Side-chain swaps in a nanobody against bacterial glutaredoxin

The starting design is a 117-residue nanobody that sits against a short helix and neighbouring loops of a bacterial glutaredoxin. All structures and binding outcomes here come from computational prediction, not measurement.

Target: MSSVIVYTGILCGFCDRAKGLLKEKNIKFKEINIFEQPEKKDEMINLSGGRMTVPQIFIGNKHIGGWDDLYKLNNEGHLENILKSEGIE

Starting nanobody: QLQLVESGGGLVQAGGSMRLSCAASGSISFYIMGWHRQAPGKQRELVAAIAGERLIYDDSVKGRFTISRDNTKNTVYLQMNSLKVEDTAVYYCARIDIRGGIYNFYWGQGTQVTVSS

This is the structural model for those sequences.
């Protein structure tokens, strides 16, 4: 089942912004906090092709990137199209 | 070459108490210090952490466990009360460095806590 996944940590303002944007647009997501689950840090790095920072956002199988990338997609009007293409309503 | 050495683990009956200590080879004053645990067949998960003035606890241990530190001794403590069989795990002390959104974990060797019914 396709889902939106956000990798987060503590003391992370950009994580709060990413989650806030998704909530404002009524997009359900799963949060994976790498401070709470340290082994998920390696998972994040592997799935993102080497990105070591939080947040990292995935929509279905597509790696969106961090807060700046999500913000840009939303402002350019592309976010809904990506959700549709990954089977997320 | 930071070294973190946990002590104080062992066997305790359910309902009992135990105090873990973590001695660091260097200063801990400006770092996030924490305890994670790894139960059999599971990955390491947060128990408690101290970040500046903030205390962070996993919901499963709130009200039962207390994290504290003594910066003059470079030592972190975990007081565990009202222990449950589910608390059985290897407990790891950690220093967590966050720079530019990158989380680096520096782990001790761990100390076994076994809670018997």
């Amino acid at each position: 089942m396709s889902s939106v996944i956000v990798y987060t940590g503590i003391l992370c303002g950009f994580c709060d912004r990413a989650k806030g944007l998704l909530k404002e647009k009524n997009i359900k997501f799963k949060e994976i906090n790498i401070f709470e689950q340290p082994e998920k840090k390696d998972e994040m790095i592997n799935l993102s092709g080497g990105r070591m920072t939080v947040p990292q956002i995935f929509i279905g199988n597509k790696h969106i990137g961090g807060w700046d990338d999500l913000y840009k997609l939303n402002n350019e009007g592309h976010l809904e199209n990506i959700l549709k293409s990954e089977g997320i309503e | 070459q930071l070294q973190l050495v946990e002590s104080g683990g062992g066997l305790v009956q359910a309902g009992g108490s135990m105090r873990l200590s973590c001695a660091a080879s260097g200063s801990i004053s400006f770092y996030i210090m924490g305890w994670h645990r790894q139960a059999p067949g599971k990955q390491r998960e947060l128990v408690a952490a101290i970040a500046g003035e903030r205390l962070i606890y996993d919901d499963s241990v709130k009200g039962r466990f207390t994290i504290s530190r003594d910066n003059t001794k470079n030592t972190v403590y975990l007081q565990m009360n009202s222990l449950k069989v589910e608390d059985t795990a290897v407990y790891y002390c950690a220093r967590i460095d966050i720079r530019g959104g990158i989380y680096n974990f520096y782990w001790g060797q761990g100390t076994q806590v076994t809670v018997s019914s």

With each chain numbered sequentially, the target's Phe35 is surrounded by binder residues Ile32, Leu46, Ala49, Ile96, Tyr103 and Phe105. The nanobody's framework meets target Glu36, Pro38 and Glu39, while CDR3 runs along the target loop from Met52 to Val54. Each mutant is built on and compared with the template, meaning the best design so far.

If the binder is given A49K/R54W, it is predicted to bind far worse. In CDR2, Ala49 lies against target Phe35 and Arg54 grazes target Leu11. The mutant has no reliable pose. A long, charged lysine may fit poorly beside that ring, but the tryptophan could also be responsible.

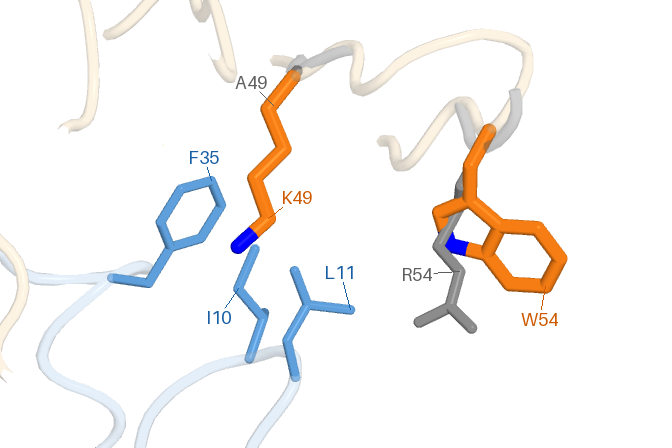
A49K/R54W laid onto the template's pose near target Ile10, Leu11 and Phe35, with old side chains gray, new ones orange and target residues blue. Only one of the repeated predictions is pictured each time, with dashes for its possible hydrogen bonds; the discussion ignores those that don't recur across predictions.

The computed outcome of G100K/G101S is essentially no change. In CDR3, Lys100 only brushes target Thr53, as glycine does. Ser101 keeps the backbone hydrogen bond to target Val54 and adds packing there, without evident benefit.

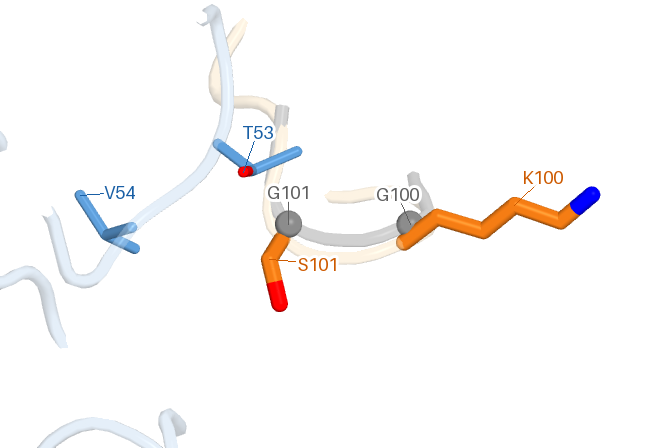
G100K/G101S beside target Thr53 and Val54.

In the model, F30H/A51V renders the binder stickier. Position 30 in CDR1 makes no lasting contact either way, but Val51 in CDR2 reaches target Ile10 and Leu11, which alanine does not. Binder Ile98 also settles against Ile10, while Phe105 loses target Phe35. The new hydrophobic packing is the likelier cause, though neither swap is tested alone. This mutant becomes the template.

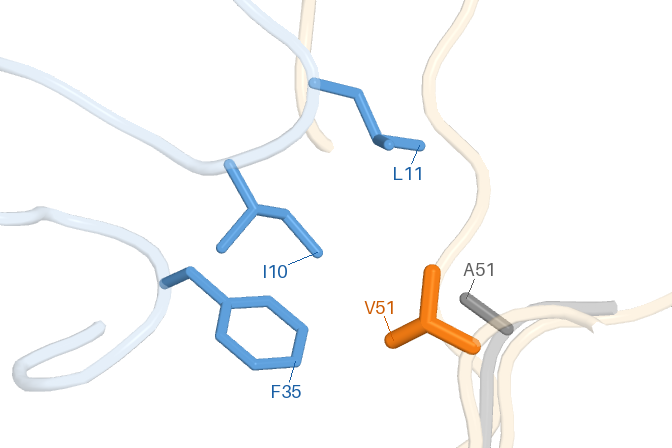
A51V near target Ile10, Leu11 and Phe35.

Mutant I98P behaves as a weaker binder in the prediction. Proline gives up this CDR3 position's packing against target Ile10 and only skims Leu11, and binder Ile102 loses target Met52. New backbone hydrogen bonds to target Val54 and Lys41 apparently do not compensate.

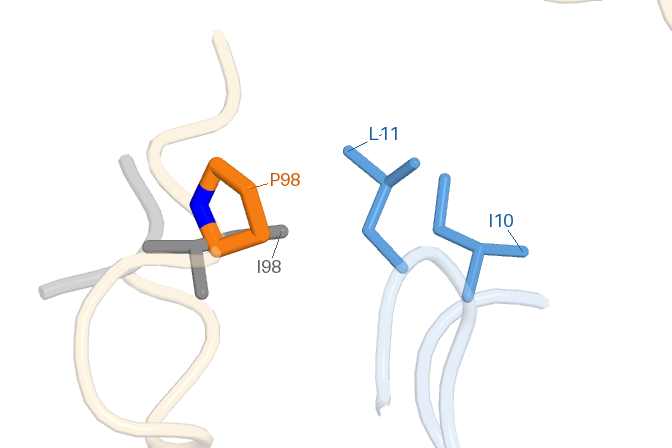
I98P beside target Ile10 and Leu11.

With I56V introduced, predicted affinity holds about steady. Ile56 in CDR2 hardly reaches target Ile10, so the shorter valine, which makes no consistent contact, has little to lose.

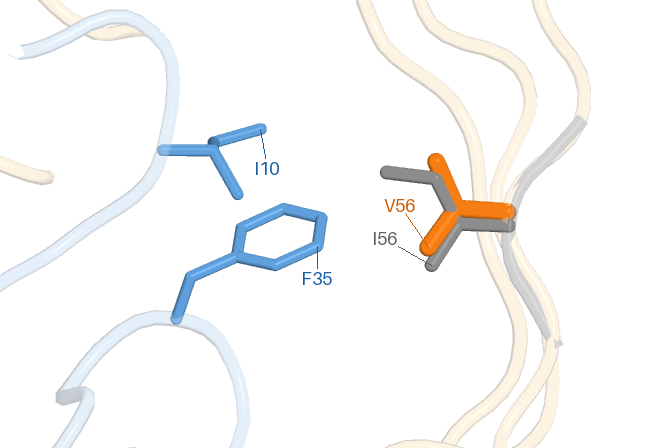
I56V near target Ile10 and Phe35.

Given G101H/Y103W, the nanobody is expected to bind far worse. His101 rests on target Thr53. Further along CDR3, Trp103 gains packing on target Ile10 and Val54 but loses tyrosine's contact with Phe35 and its hydrogen bond to the Ile10 backbone. Binder Ile98 also leaves Ile10. Together, the larger side chains may crowd the loop.

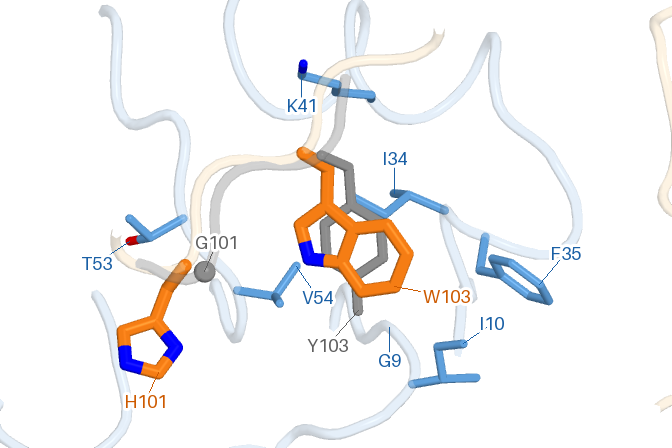
G101H/Y103W among target Ile10, Ile34, Phe35, Thr53 and Val54.

The modelled result of I98V/G101L is no real change in binding. Val98 falls short of target Ile10, while Leu101 packs against target Cys12 and Val54 and bonds to the Val54 backbone. Binder Asn104 gains a hydrogen bond to target Lys41, and Tyr103 shifts its packing from target Phe35 to Ile10. Gains and losses seem to cancel.

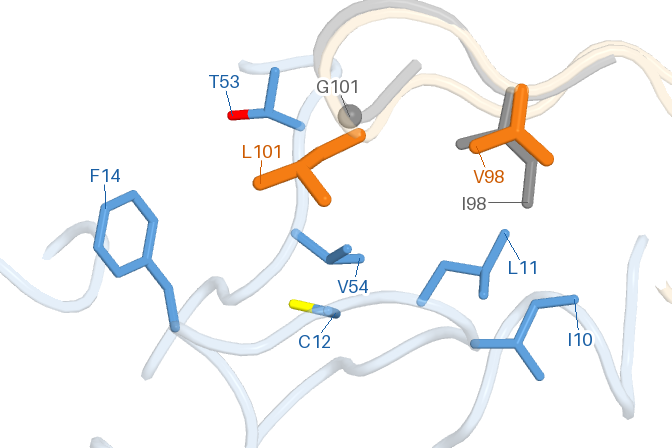
I98V/G101L near target Ile10, Cys12, Thr53 and Val54.

F105R makes the binder far less sticky in the model. Arginine keeps this CDR3 position's contact with target Pro38 and donates a hydrogen bond to the Phe35 backbone, but framework His36 loses its own bond to that backbone. A flexible, charged chain is probably a poor substitute for a ring on this nonpolar patch.

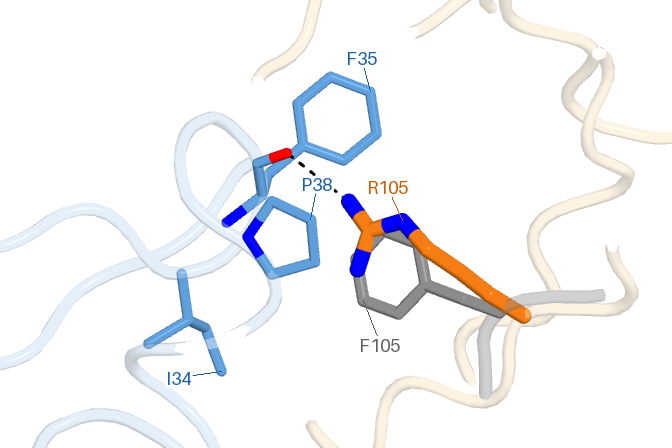
F105R beside target Ile34, Phe35 and Pro38.

Mutant V51L/F105I is predicted to be a badly compromised binder. Leu51 keeps target Leu11 but loses Ile10, which now touches binder Ile32 in place of Ile98. Ile105 scarcely reaches target Pro38. Two patches are disturbed at once, so the blame cannot be apportioned.

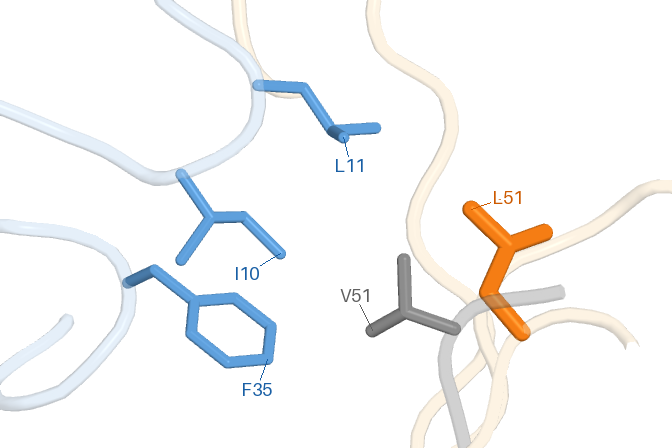
V51L near target Ile10, Leu11 and Phe35.

With F105W in place, computed affinity stays roughly level. The larger ring keeps target Pro38 and adds Ile34 and Lys41, perhaps offsetting the loss of binder His36's hydrogen bond and of Tyr103's contact with target Gly9. Another aromatic is tolerated here, but the template keeps phenylalanine.

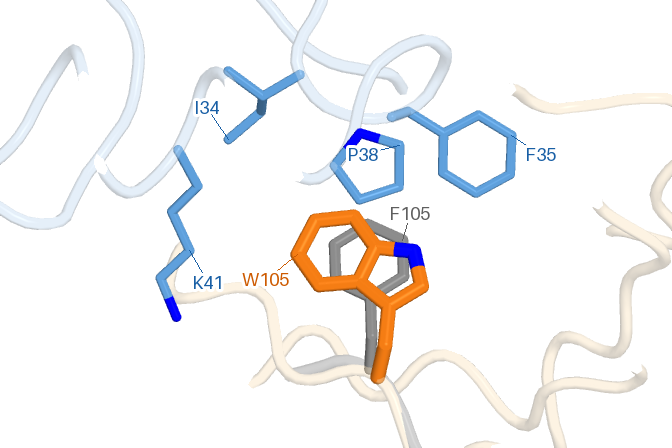
F105W among target Ile34, Phe35, Pro38 and Lys41.

If the binder receives Y103A/F105Y, it is predicted to bind far worse. No dependable pose emerges. Alanine removes the ring that lies against target Gly9, Ile34 and Phe35, a plausible cause, although the added hydroxyl at binder position 105, near target Pro38, may contribute.

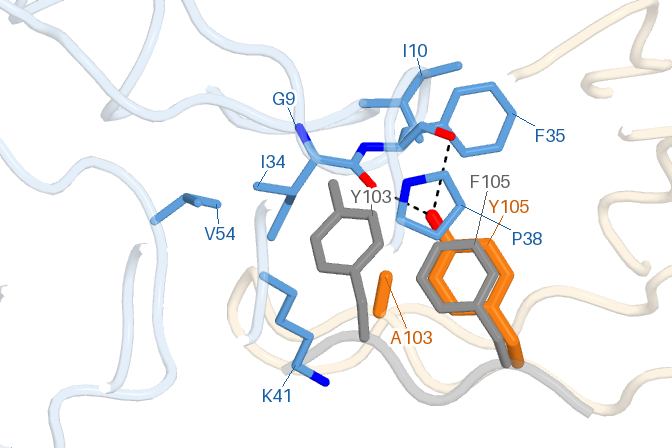
Y103A/F105Y with target Gly9, Ile34, Phe35 and Pro38.

The predicted outcome of Y103L is an improvement. Leucine keeps the packing on target Gly9, Ile34 and Phe35 and the main-chain bond to Lys41, so tyrosine's hydrogen bond to Ile10 appears dispensable. Binder Ile98 gains target Leu11, Ile102 gains Thr53, and Gly101 regains its backbone bond to Val54, suggesting that CDR3 seats better around leucine. The template now carries F30H/A51V/Y103L.

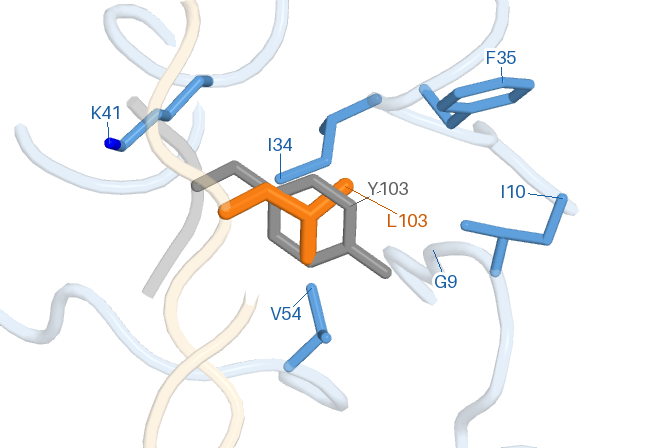
Y103L among target Gly9, Ile10, Ile34, Phe35 and Lys41.

In the model, F105I leaves the binder far less sticky. In this template Phe105 spans target Phe35 and Pro38, whereas isoleucine holds only Pro38, and binder Leu103 slips off target Gly9. Hydrophobicity alone seems insufficient at 105, where a broad, flat ring probably matters.

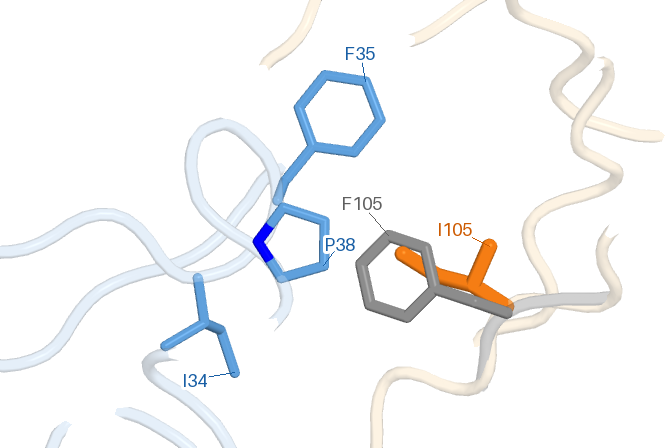
F105I beside target Ile34, Phe35 and Pro38.

Mutant R54P/I96L behaves as a poorer binder in the computation. Binder position 54 loses a glancing contact with target Ile10, and Leu96 in CDR3 meets target Phe35 as isoleucine does. Binder Leu103 loses target Gly9, but Ile32 and His36 gain packing. These contacts do not clearly explain the decline.

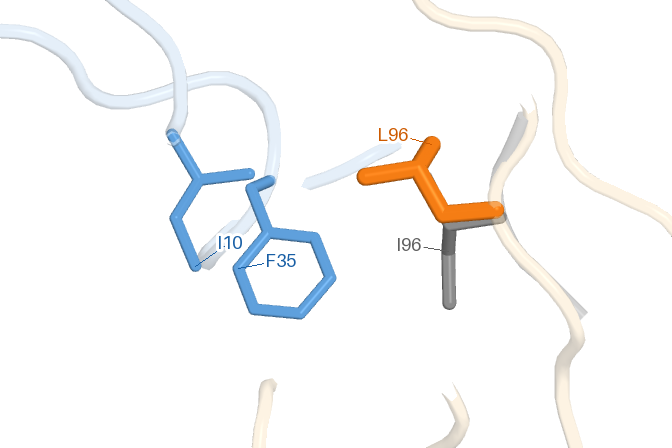
I96L near target Ile10 and Phe35.

With G101L/L103E introduced, predicted affinity falls sharply. Leu101 keeps the backbone bond to target Val54 and adds Phe14 and Thr53. Glu103 bonds to the target's Ile10 backbone but loses Phe35. Since Leu101 is tolerated in an earlier pairing, the likelier problem is a carboxylate among nonpolar side chains.

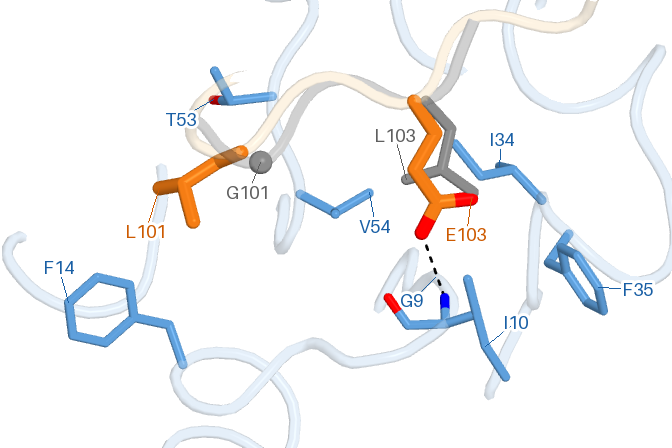
G101L/L103E among target Ile10, Phe14, Phe35, Thr53 and Val54.

Given L103F/N104D, the nanobody is expected to bind better. Phe103 retains leucine's contacts and extends to target Ile10 and Val54, filling out the hydrophobic site. Next door, Asp104 turns asparagine's hydrogen bond with target Lys41 into a salt bridge. Either swap or both could supply the gain, and both join the template.

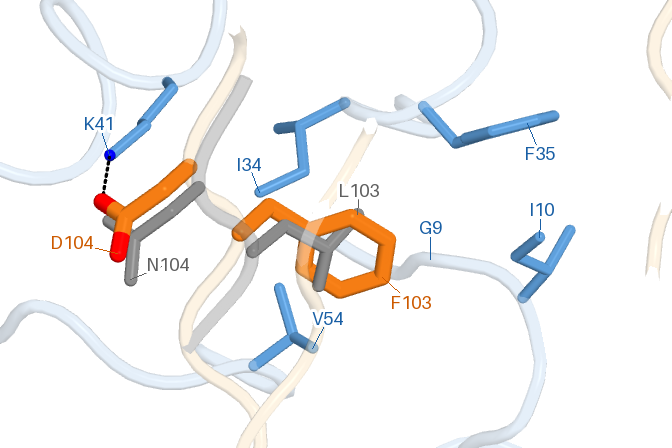
L103F/N104D among target Ile10, Ile34, Phe35, Lys41 and Val54.

The computed effect of G100S on binding is negligible. Serine, like glycine, only grazes target Thr53, consistent with a position at the rim of the interface.

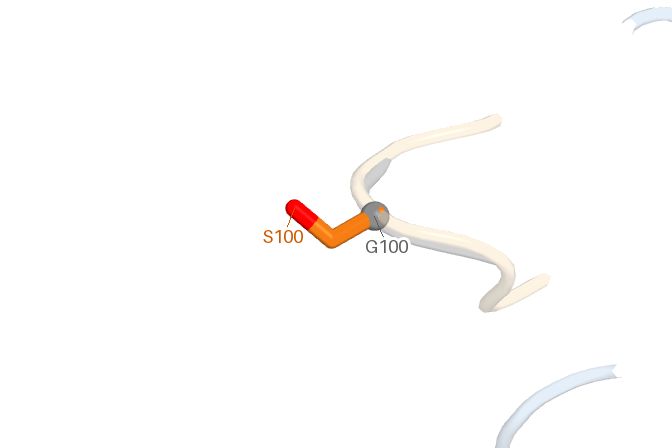
G100S, with no target residue close enough to draw.

I98F/F105V renders the binder far less sticky in the prediction. Phe98 spreads from target Ile10 onto Leu11, Cys12 and Val54, while binder Phe103 loses Val54. Val105 lets go of both target Phe35 and Pro38. The result fits the other losses of a ring at 105, though Phe98 may also compete with Phe103 for room.

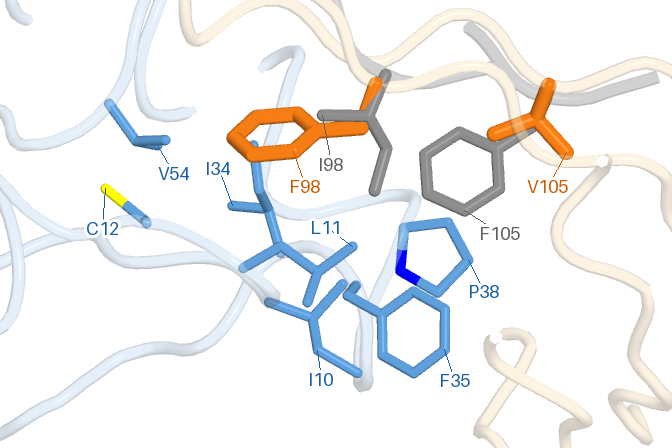
I98F/F105V with target Ile10, Leu11, Cys12, Phe35, Pro38 and Val54.

Mutant I32Q/F103Y is modelled as a weaker binder. The polar Gln32 in CDR1 abandons target Phe35, and framework Arg44 loses its salt bridge to target Glu39. Tyr103 keeps phenylalanine's contacts and adds a hydrogen bond to the target's Ile10 backbone. Thinner packing around Phe35 is a reasonable explanation, but the tyrosine may share the blame.

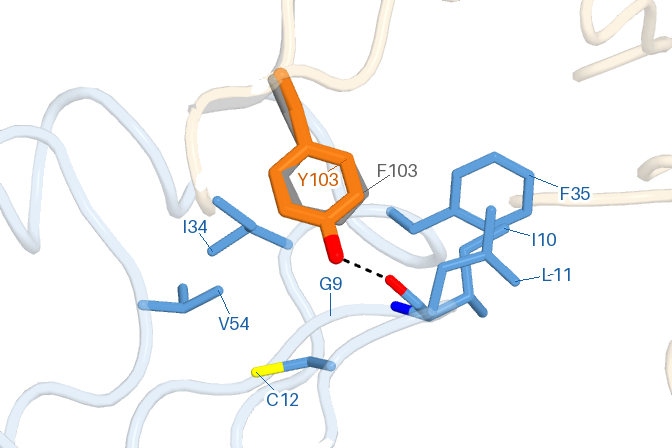
F103Y among target Gly9, Ile10, Ile34, Phe35 and Val54.

The best design overall carries F30H/A51V/Y103F/N104D. It is predicted to bind far better than the start, with a confidently modelled interface.

Final nanobody: QLQLVESGGGLVQAGGSMRLSCAASGSISHYIMGWHRQAPGKQRELVAAIVGERLIYDDSVKGRFTISRDNTKNTVYLQMNSLKVEDTAVYYCARIDIRGGIFDFYWGQGTQVTVSS

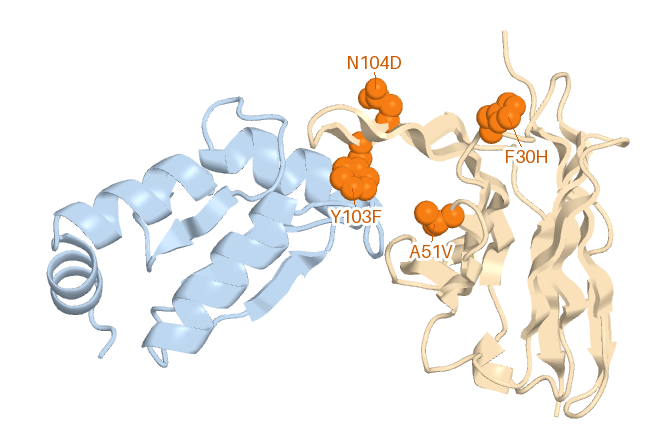
The final complex, with the target pale blue, the binder pale orange and the side chains of F30H/A51V/Y103F/N104D as orange spheres.

The predictions favor a binder that encloses target Phe35 with nonpolar side chains, here Ile32, Leu46, Ala49, Ile96, Phe103 and Phe105, while framework His36, Arg44 and Trp107 hold the adjoining helix. At binder position 103 they favor a substantial hydrophobe: leucine beats tyrosine, and phenylalanine does better still when paired with Asp104 facing target Lys41. Position 105 wants an aromatic ring over target Pro38, either phenylalanine or tryptophan. Binder Val51 and Ile98 suit the target's Ile10 and Leu11 patch, and the backbone at 101 pairs with target Val54. Binder positions 56 and 100 tolerate the swaps tried.

The predictions argue against arginine or aliphatic residues at 105 and proline at 98. Less certainly, because these swaps come in pairs, they disfavor alanine, glutamate or tryptophan at 103, and polar or charged residues at 32 and 49, beside the target's Phe35.